User: The target is a universal stress protein from Halopseudomonas. Where does my nanobody sit on it?

Target: MHTILLPFDGSESAMRAAEYLVDFSATLGDVTVHVVNVQTEPKLFGNYVSPTMLDQLNAGALDHAAEVNAKVADKLRAANLAVQTHEIMGEVVSELVDAARKLGCTMIVMGTRGMGSLGNLVLGSVASQVVHETPIPVLLVK

Starting nanobody: QVQLVETGGGLVQPGGSLRLSCTASGFTLGTYDRTWYRQAPGKQRELVAVIFSRGSNTNYTDSVRGRFTISRDNTKNMVYLQMNSLKPEDTAVYYCNVWPGNSWGQGTQVTVSS

Predicted starting complex, target first:
């Protein structure tokens, strides 16, 4: 039994990670995938925004996250994977690490940033911090 | 990458009107909320208006409510800000943005003075 956390934000890098997971899962037994999209609050630059407007912006972000998650979930389910989706407001790294723990994940599969201007691989800050903060295996897909 | 270009700014007298436009590329507008921010000299950027992708609802800060109208044309990937009854305190660089997201264009200057 493998329980995999798939951080997902709709980026090409995240989609490549999902696609690799489909291929990788063919070599595994039972797999459950948790697709987790973490949204942060809008940048307000210290200015007042009414509680109603903030609630609407946050709800909009979560609605967008659900739509993004649904697309990759459809792809994963079409490949016969068991999938649950999660949309969370919070700090990205802490929420991903917390979700992995709370959902009993045995592994994280996630994207990394694309290649730099010289063709070098670039590890994004979220991926780097997740590797440092979690005790479970992390598979980085480029 | 999301690319945003604001146009339509200018110099206008108090009580006047301007219509700002924002073109966007690199994403599908129908899945994102669209926002206008402004930054007056020596001040931080502030949110002015939002138009939500779901329900086509809008919201505004109190200082512009009833004077400004945000609208969108998804077939052209455009968002607009109609600014009426302009006041000197509306003088600022105006920026459009997509939400969720953190992409900014160069902005367009609006100056309201006699």
């Amino acid at each position: 039994m493998h329980t995999i956390l798939l951080p997902f934000d709709g980026s090409e890098s995240a989609m490549r990670a999902a696609e690799y997971l489909v291929d990788f899962s063919a070599t595994l037994g039972d797999v459950t995938v948790h697709v987790v999209n973490v949204q942060t609050e809008p940048k307000l630059f210290g200015n007042y925004v009414s509680p109603t407007m903030l609630d609407q912006l946050n709800a909009g972000a979560l609605d967008h996250a659900a739509e993004v998650n649904a697309k990759v979930a459809d792809k994963l389910r079409a490949a016969n994977l068991a999938v649950q989706t999660h949309e969370i407001m919070g700090e990205v790294v802490s929420e991903l690490v917390d979700a992995a723990r709370k959902l009993g994940c045995t592994m994280i599969v996630m994207g990394t940033r694309g290649m730099g201007s010289l063709g070098n691989l670039v590890l994004g800050s979220v991926a780097s911090q997740v590797v440092h903060e979690t005790p479970i295996p992390v598979l980085l897909v480029k | 990458q999301v690319q945003l270009v604001e146009t339509g700014g200018g110099l206008v007298q108090p009580g006047g009107s301007l219509r700002l436009s924002c073109t966007a590329s690199g994403f599908t507008l129908g899945t994102y909320d669209r926002t206008w921010y402004r930054q007056a000299p020596g001040k931080q950027r502030e949110l002015v208006a939002v138009i939500f992708s779901r329900g086509s609802n809008t919201n505004y800060t109190d200082s512009v409510r009833g004077r400004f109208t945000i609208s969108r044309d998804n077939t052209k990937n455009m968002v607009y800000l109609q600014m009426n009854s302009l006041k000197p305190e509306d003088t600022a660089v105006y920026y459009c943005n997509v939400w969720p997201g953190n992409s900014w264009g160069q902005g367009t200057q609006v100056t309201v003075s006699s």

Advisor: On a mostly helical surface, from about target F45 to E67, and the neighbouring loop around P42. Numbering is sequential along each chain, not an antibody scheme. All structures and binding outcomes here are computed estimates, not measurements.

User: Nanobody Y32 rests against target H64, D33 grazes target G60, and N59 touches target M53 and hydrogen-bonds to Q56. Would a Y32→N, D33→T, N59→R variant outcompete the start?

Advisor: No, it is predicted to lose badly, with no reliable pose. Losing the aromatic ring or the short hydrogen-bonding amide may matter. The start remains the working design.

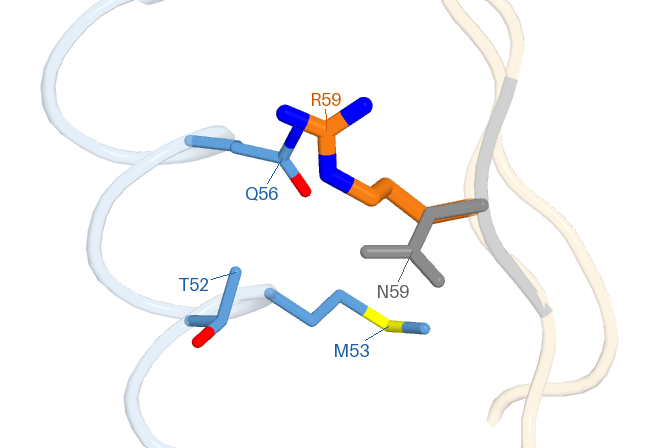
N59→R overlaid on the earlier pose, with the old side chain gray, the new orange, and target T52, M53 and Q56 blue. Throughout, dashed lines are the polar contacts of just the one model drawn; only those that persist from model to model count as bonds in the text.

User: In CDR3, P100 lies against target A61 and H64. Briefly: N59→K with P100→F, and binding?

Advisor: Predicted binding is greatly impaired, and no clear pose emerges. Lysine may not reproduce the bond to target Q56, and phenylalanine sacrifices proline's rigidity.

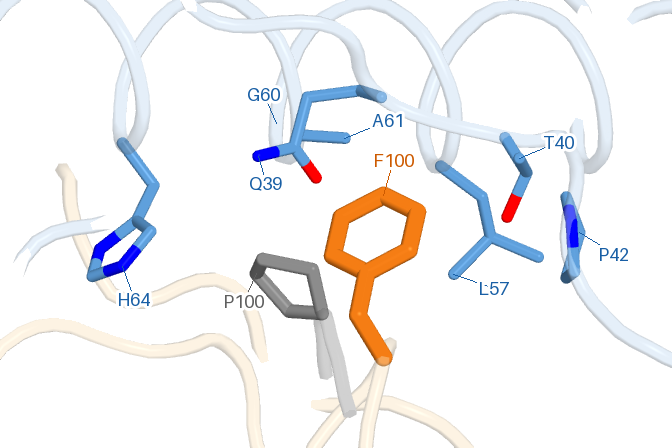
P100→F overlaid on the earlier pose, near target P42, A61 and H64.

User: F52 covers target Q56 and L57. W99 contacts target E41, P42, L57 and A61, hydrogen-bonding to L57's backbone. After D33→E, F52→W and W99→F, does binding go down?

Advisor: Yes, predicted binding falls steeply, leaving the placement uncertain. One possible cause is that phenylalanine's ring cannot donate tryptophan's hydrogen bond.

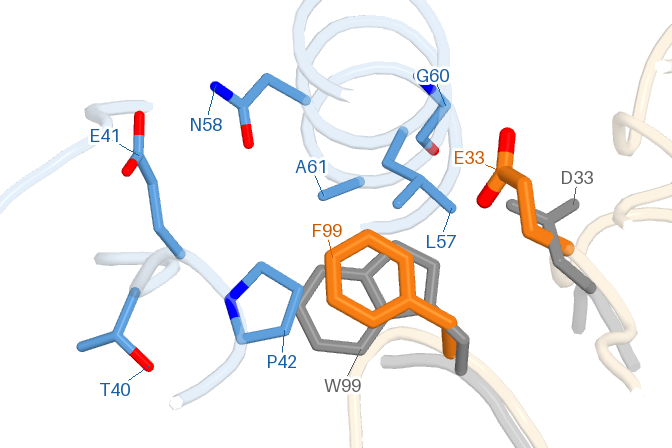
W99→F and D33→E near target P42, L57 and G60.

User: T31 touches target E67, and its backbone hydrogen-bonds to target H64. Is T31→S with D33→S an improvement?

Advisor: No, a large predicted step backward, without a dependable pose. Smaller side chains may support CDR1 less well against the helix.

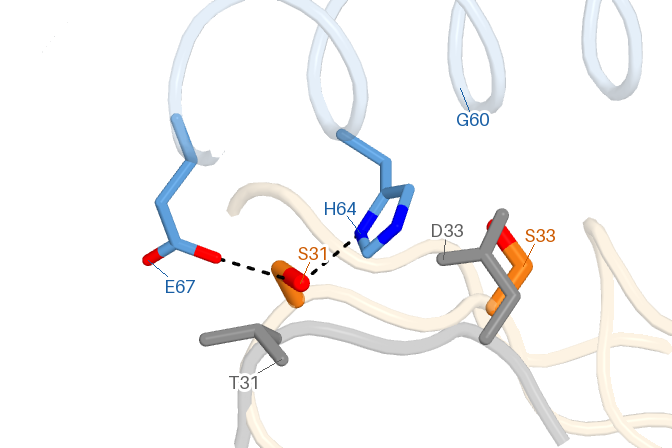
T31→S and D33→S near target G60, H64 and E67.

User: W99 sits between the target's loop and helix, while N102 has no steady partner. Before I order W99→Y with N102→D, does it hurt binding?

Advisor: No, it is predicted to help, and both mutations enter the working design. Y99 keeps tryptophan's packing partners and hydrogen-bonds to target T40's backbone, while D102 forms a salt bridge with target K43. Nanobody T31 also gains hydrogen bonding to target E67, and nanobody V50 meets target M53. Either mutation could be responsible.

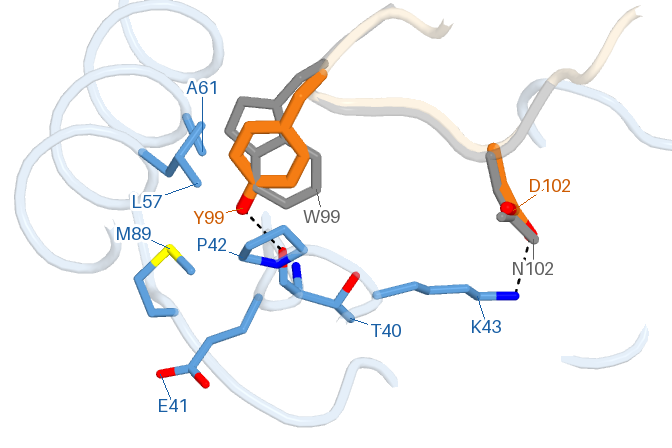
W99→Y and N102→D near target T40, P42, K43 and L57.

User: N59 still bonds to target Q56, and P100 now touches target Q39, A61 and H64. Would N59→T with P100→A outcompete the working design?

Advisor: No, it is expected to lose heavily, and its pose is unresolved. Threonine may not reach target Q56, and alanine may loosen CDR3.

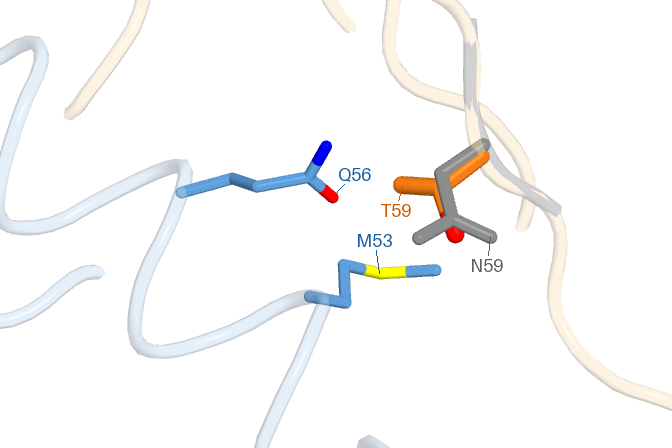
N59→T overlaid on the earlier pose, beside target M53 and Q56.

User: G30 skims target H64, E67 and V68, and Y32 leans on that same histidine. Briefly: G30→L with Y32→G?

Advisor: It severely impairs modelled binding, with no trustworthy pose. Leucine may crowd the helix, while glycine removes the side chain covering target H64.

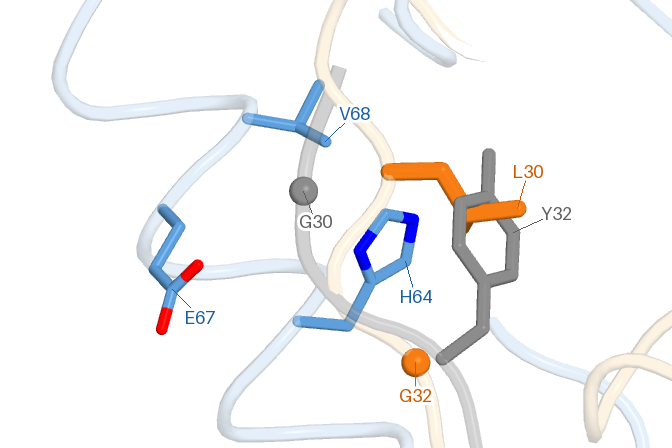
G30→L and Y32→G near target H64, E67 and V68.

User: Y32 contacts target H64, D33 brushes target L57 and G60, and R54 forms a salt bridge with target D63. After Y32→M, D33→P and R54→K, does binding drop?

Advisor: No, predicted binding rises, and this becomes the working design. M32 keeps the contact with target H64, P33 settles against target G60, and K54 has no steady partner. The pose shifts: framework R45 gains a backbone hydrogen bond with target Y48, while nanobody T31 trades hydrogen bonding to target E67 for a bond to H64. Proline plausibly suits the surface that glycine leaves open, though its effect is not isolated.

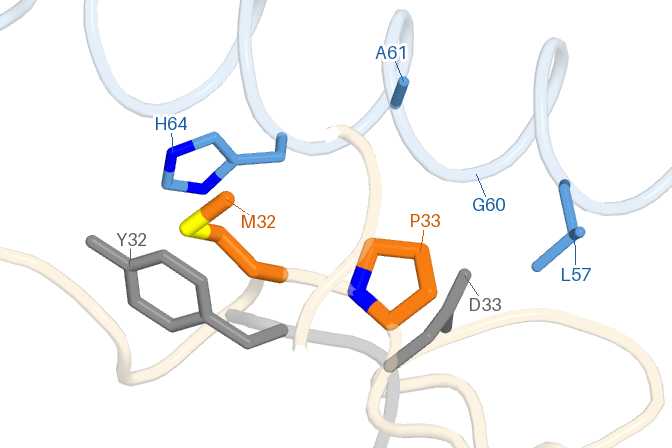
D33→P and Y32→M near target G60 and H64.

User: Y99 now contacts target P42, L57, N58 and A61, hydrogen-bonding to N58. G101 grazes target P42. Is Y99→F with G101→R an improvement?

Advisor: No, a major predicted setback. F99 nestles among target F45, L54, L57, N58 and A61 without the hydrogen bond, and R101 finds no lasting partner. Losing the hydroxyl or glycine's flexibility could explain it.

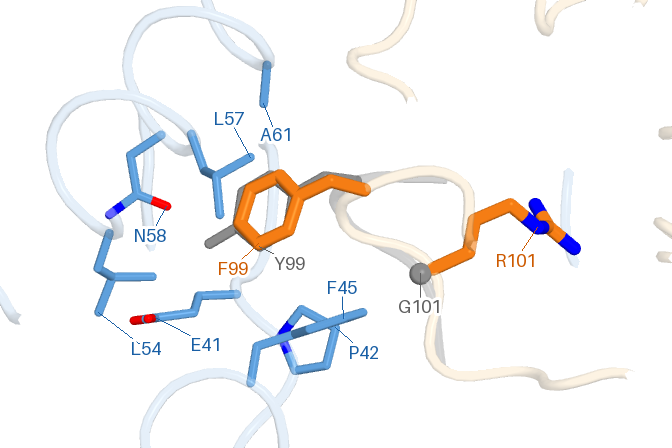
Y99→F and G101→R near target P42, F45, L57 and N58.

User: P33 rests on target G60, N59 bonds to target Q56, and P100 meets target Q39 and P42. Before I order P33→W, N59→E and P100→L together, do they hurt?

Advisor: Yes, predicted binding suffers greatly, with no settled pose. Tryptophan may be too bulky here, and removing both prolines may slacken the loops.

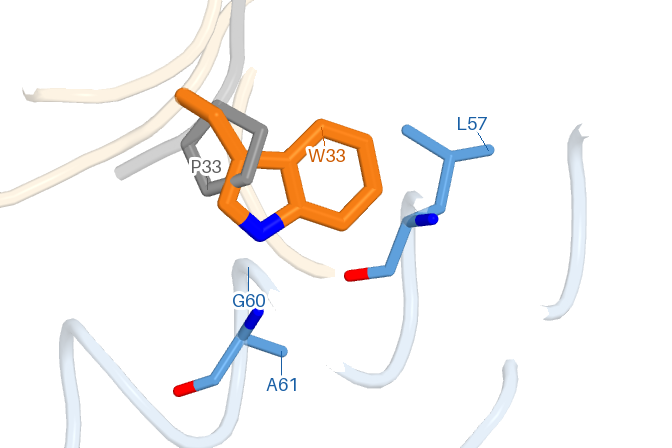
P33→W overlaid on the earlier pose, near target L57, G60 and A61.

User: T28 has no stable contact, while P33 covers target G60. Would T28→V with P33→N beat the working design?

Advisor: No, it is predicted to trail far behind. V28 stays unengaged, and N33 only skims target L57, G60 and A61. The pose moves, breaking the framework's backbone bonds to target Y48. Losing proline's fit is a plausible cause.

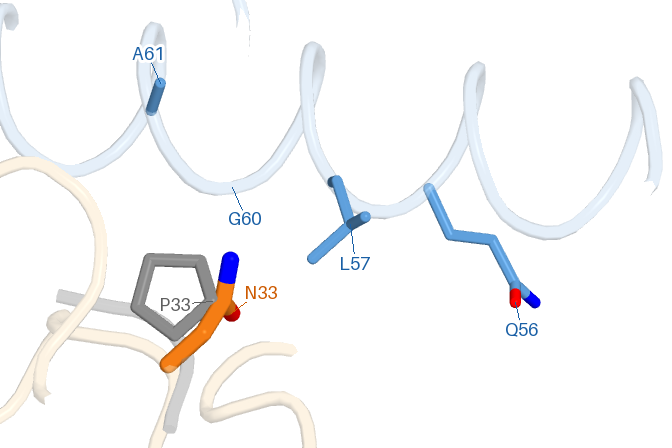
P33→N near target L57, G60 and A61.

User: K54 and D102 currently lack steady partners, and G101 brushes target P42. Briefly: K54→N, G101→D and D102→Y?

Advisor: They sharply impair predicted binding. N54 and D101 make no lasting contact, Y102 grazes target P42 and K43, and framework Y37 loses target V49. These small changes don't explain so large a drop.

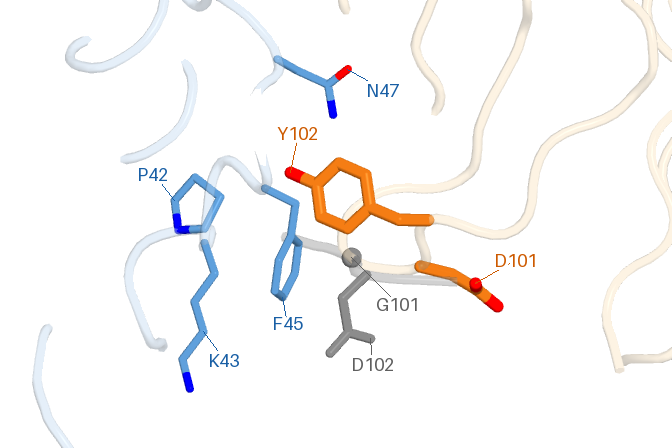
D102→Y and G101→D near target P42 and K43.

User: P33 sits on target G60, and Y99 bonds to target N58. After the reversions P33→D and Y99→W, does binding go down?

Advisor: Yes, predicted binding goes down. D33 hardly reaches target G60, and W99 bonds to target L57's backbone again. The pose shifts, and framework R45 loses its bond to target Y48. This suggests that proline, tyrosine or both contribute to the earlier gains.

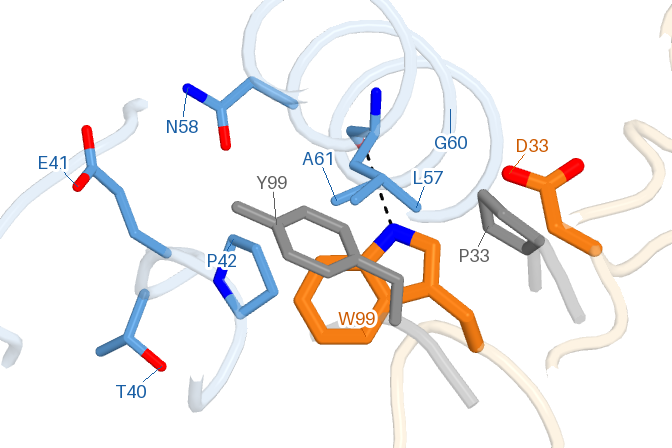
Y99→W and P33→D near target L57, N58 and G60.

User: Neither T28 nor G30 now contacts the target consistently. Is T28→N with G30→S an improvement?

Advisor: Yes, a predicted improvement, and both are carried forward. N28 lightly touches target G10, H64 and V68, while S30 has no steady partner. Framework Y37 moves from target V49 to F45, and nanobody R45 loses its backbone bond to target Y48. The contacts leave the gain unexplained.

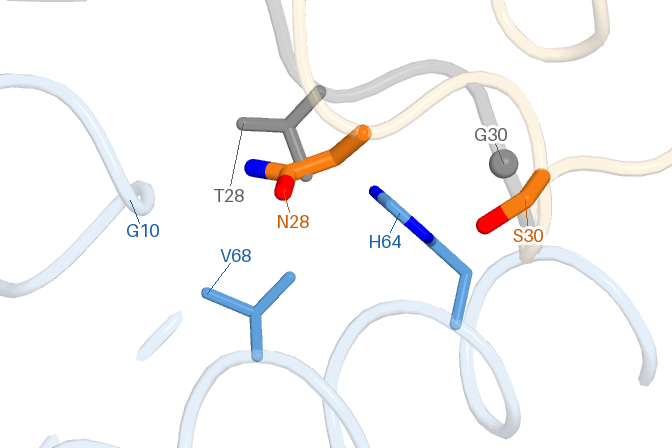
T28→N and G30→S near target G10, H64 and V68.

User: M32 touches target H64, P33 touches target G60, and Y99 now also reaches target F45. Before I order M32→L, P33→D and Y99→W, do they hurt?

Advisor: Yes, predicted binding suffers badly, with no convincing pose. The reversions are already unfavorable as a pair, and branched leucine may fit target H64 less well than methionine.

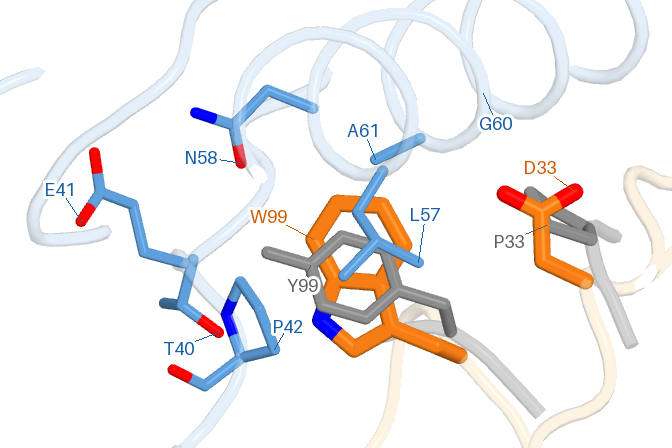
Y99→W and P33→D near target P42, N58 and G60.

User: Y99 bonds to target N58, and P100 lies against target Q39, P42 and A61. Would Y99→H with P100→D outcompete the working design?

Advisor: No, it is expected to lose by a wide margin, and cannot be placed reliably. Histidine may lack tyrosine's reach, and aspartate may be costly to bury.

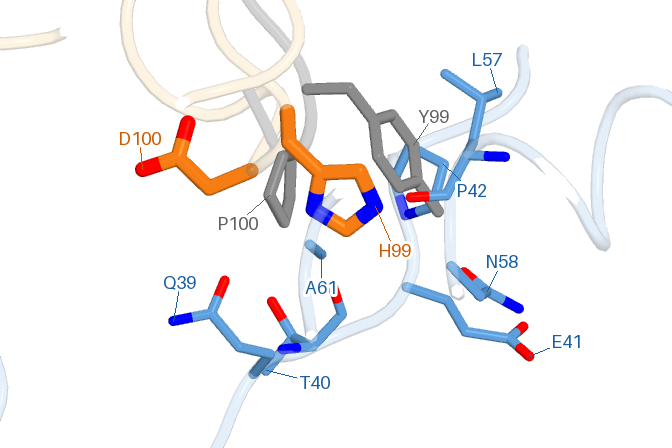
Y99→H and P100→D near target Q39, P42, N58 and A61.

User: F27 contacts target M115, and P100 keeps those same partners. Briefly: F27→L with P100→L?

Advisor: Computed binding is much weaker. L27 loses target M115, L100 retains only target P42, and the shifted pose breaks CDR1 contacts with target H64 and E67. Either original ring may help position the loops.

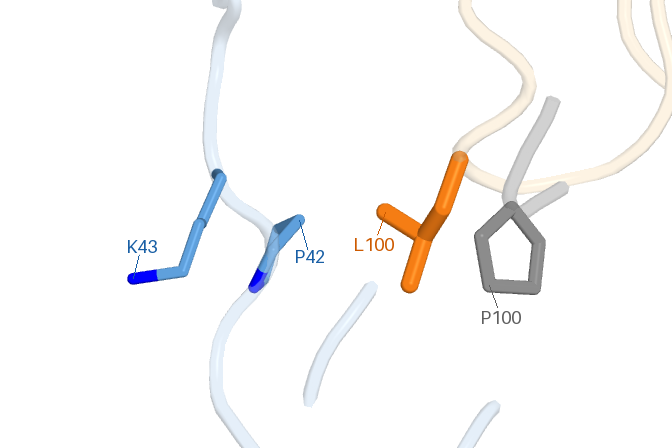
P100→L near target P42 and K43, with the old binder overlaid on the new pose.

User: P33 meets target G60, N59 meets target M53 and Q56, and Y99 spans target P42 to A61. After P33→L, N59→V and Y99→Q, does binding fall?

Advisor: Yes, predicted binding plunges. In an altered pose, L33 has no steady contact and Q99 merely brushes target P42 and K43. V59 touches target M53, Q56 and L57 but makes no hydrogen bond. Lost aromatic packing probably contributes.

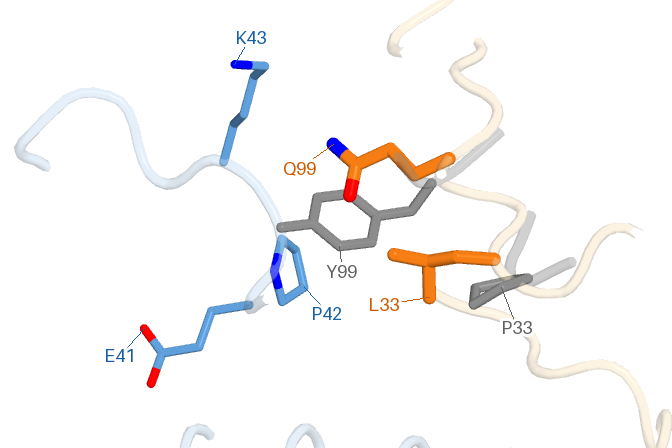
Y99→Q and P33→L with target E41, P42 and K43, the old binder overlaid on the new pose.

User: Which design is best overall?

Advisor: The one carrying T28→N, G30→S, Y32→M, D33→P, R54→K, W99→Y and N102→D. It is predicted to bind far better than the start, with a confidently modelled interface.

Final nanobody: QVQLVETGGGLVQPGGSLRLSCTASGFNLSTMPRTWYRQAPGKQRELVAVIFSKGSNTNYTDSVRGRFTISRDNTKNMVYLQMNSLKPEDTAVYYCNVYPGDSWGQGTQVTVSS

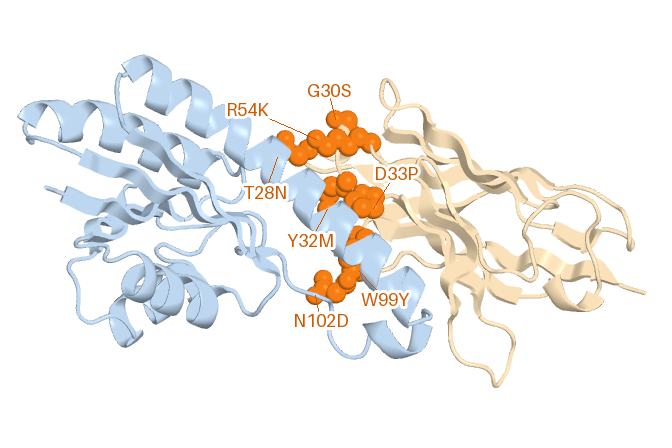
The final complex, with the target pale blue, the nanobody pale orange and the changed side chains as orange spheres.

User: What does this target want from a binder?

Advisor: The predictions favor a large, hydrogen-bonding aromatic at binder position 99: tyrosine lies among target P42, F45, L57 and A61 and bonds to N58. They also favor compact prolines, at 100 against target Q39, P42 and A61, and at 33 over target G60.

Around these, binder T31 and M32 hold target H64, K54 pairs with target E67, and F27 reaches target M115. Hydrophobic binder L47, V50 and F52 cover the patch around target M53 and L57, while binder N59's amide bonds to target Q56. In the framework, Y37 meets target F45, and L47's backbone bonds to target Y48.

The predictions argue against replacing binder N59 or P100, putting bulk at 33, charging 101, or shrinking the side chain at 32 or 99 too far. Every variant combines mutations, so each single-position preference remains an inference.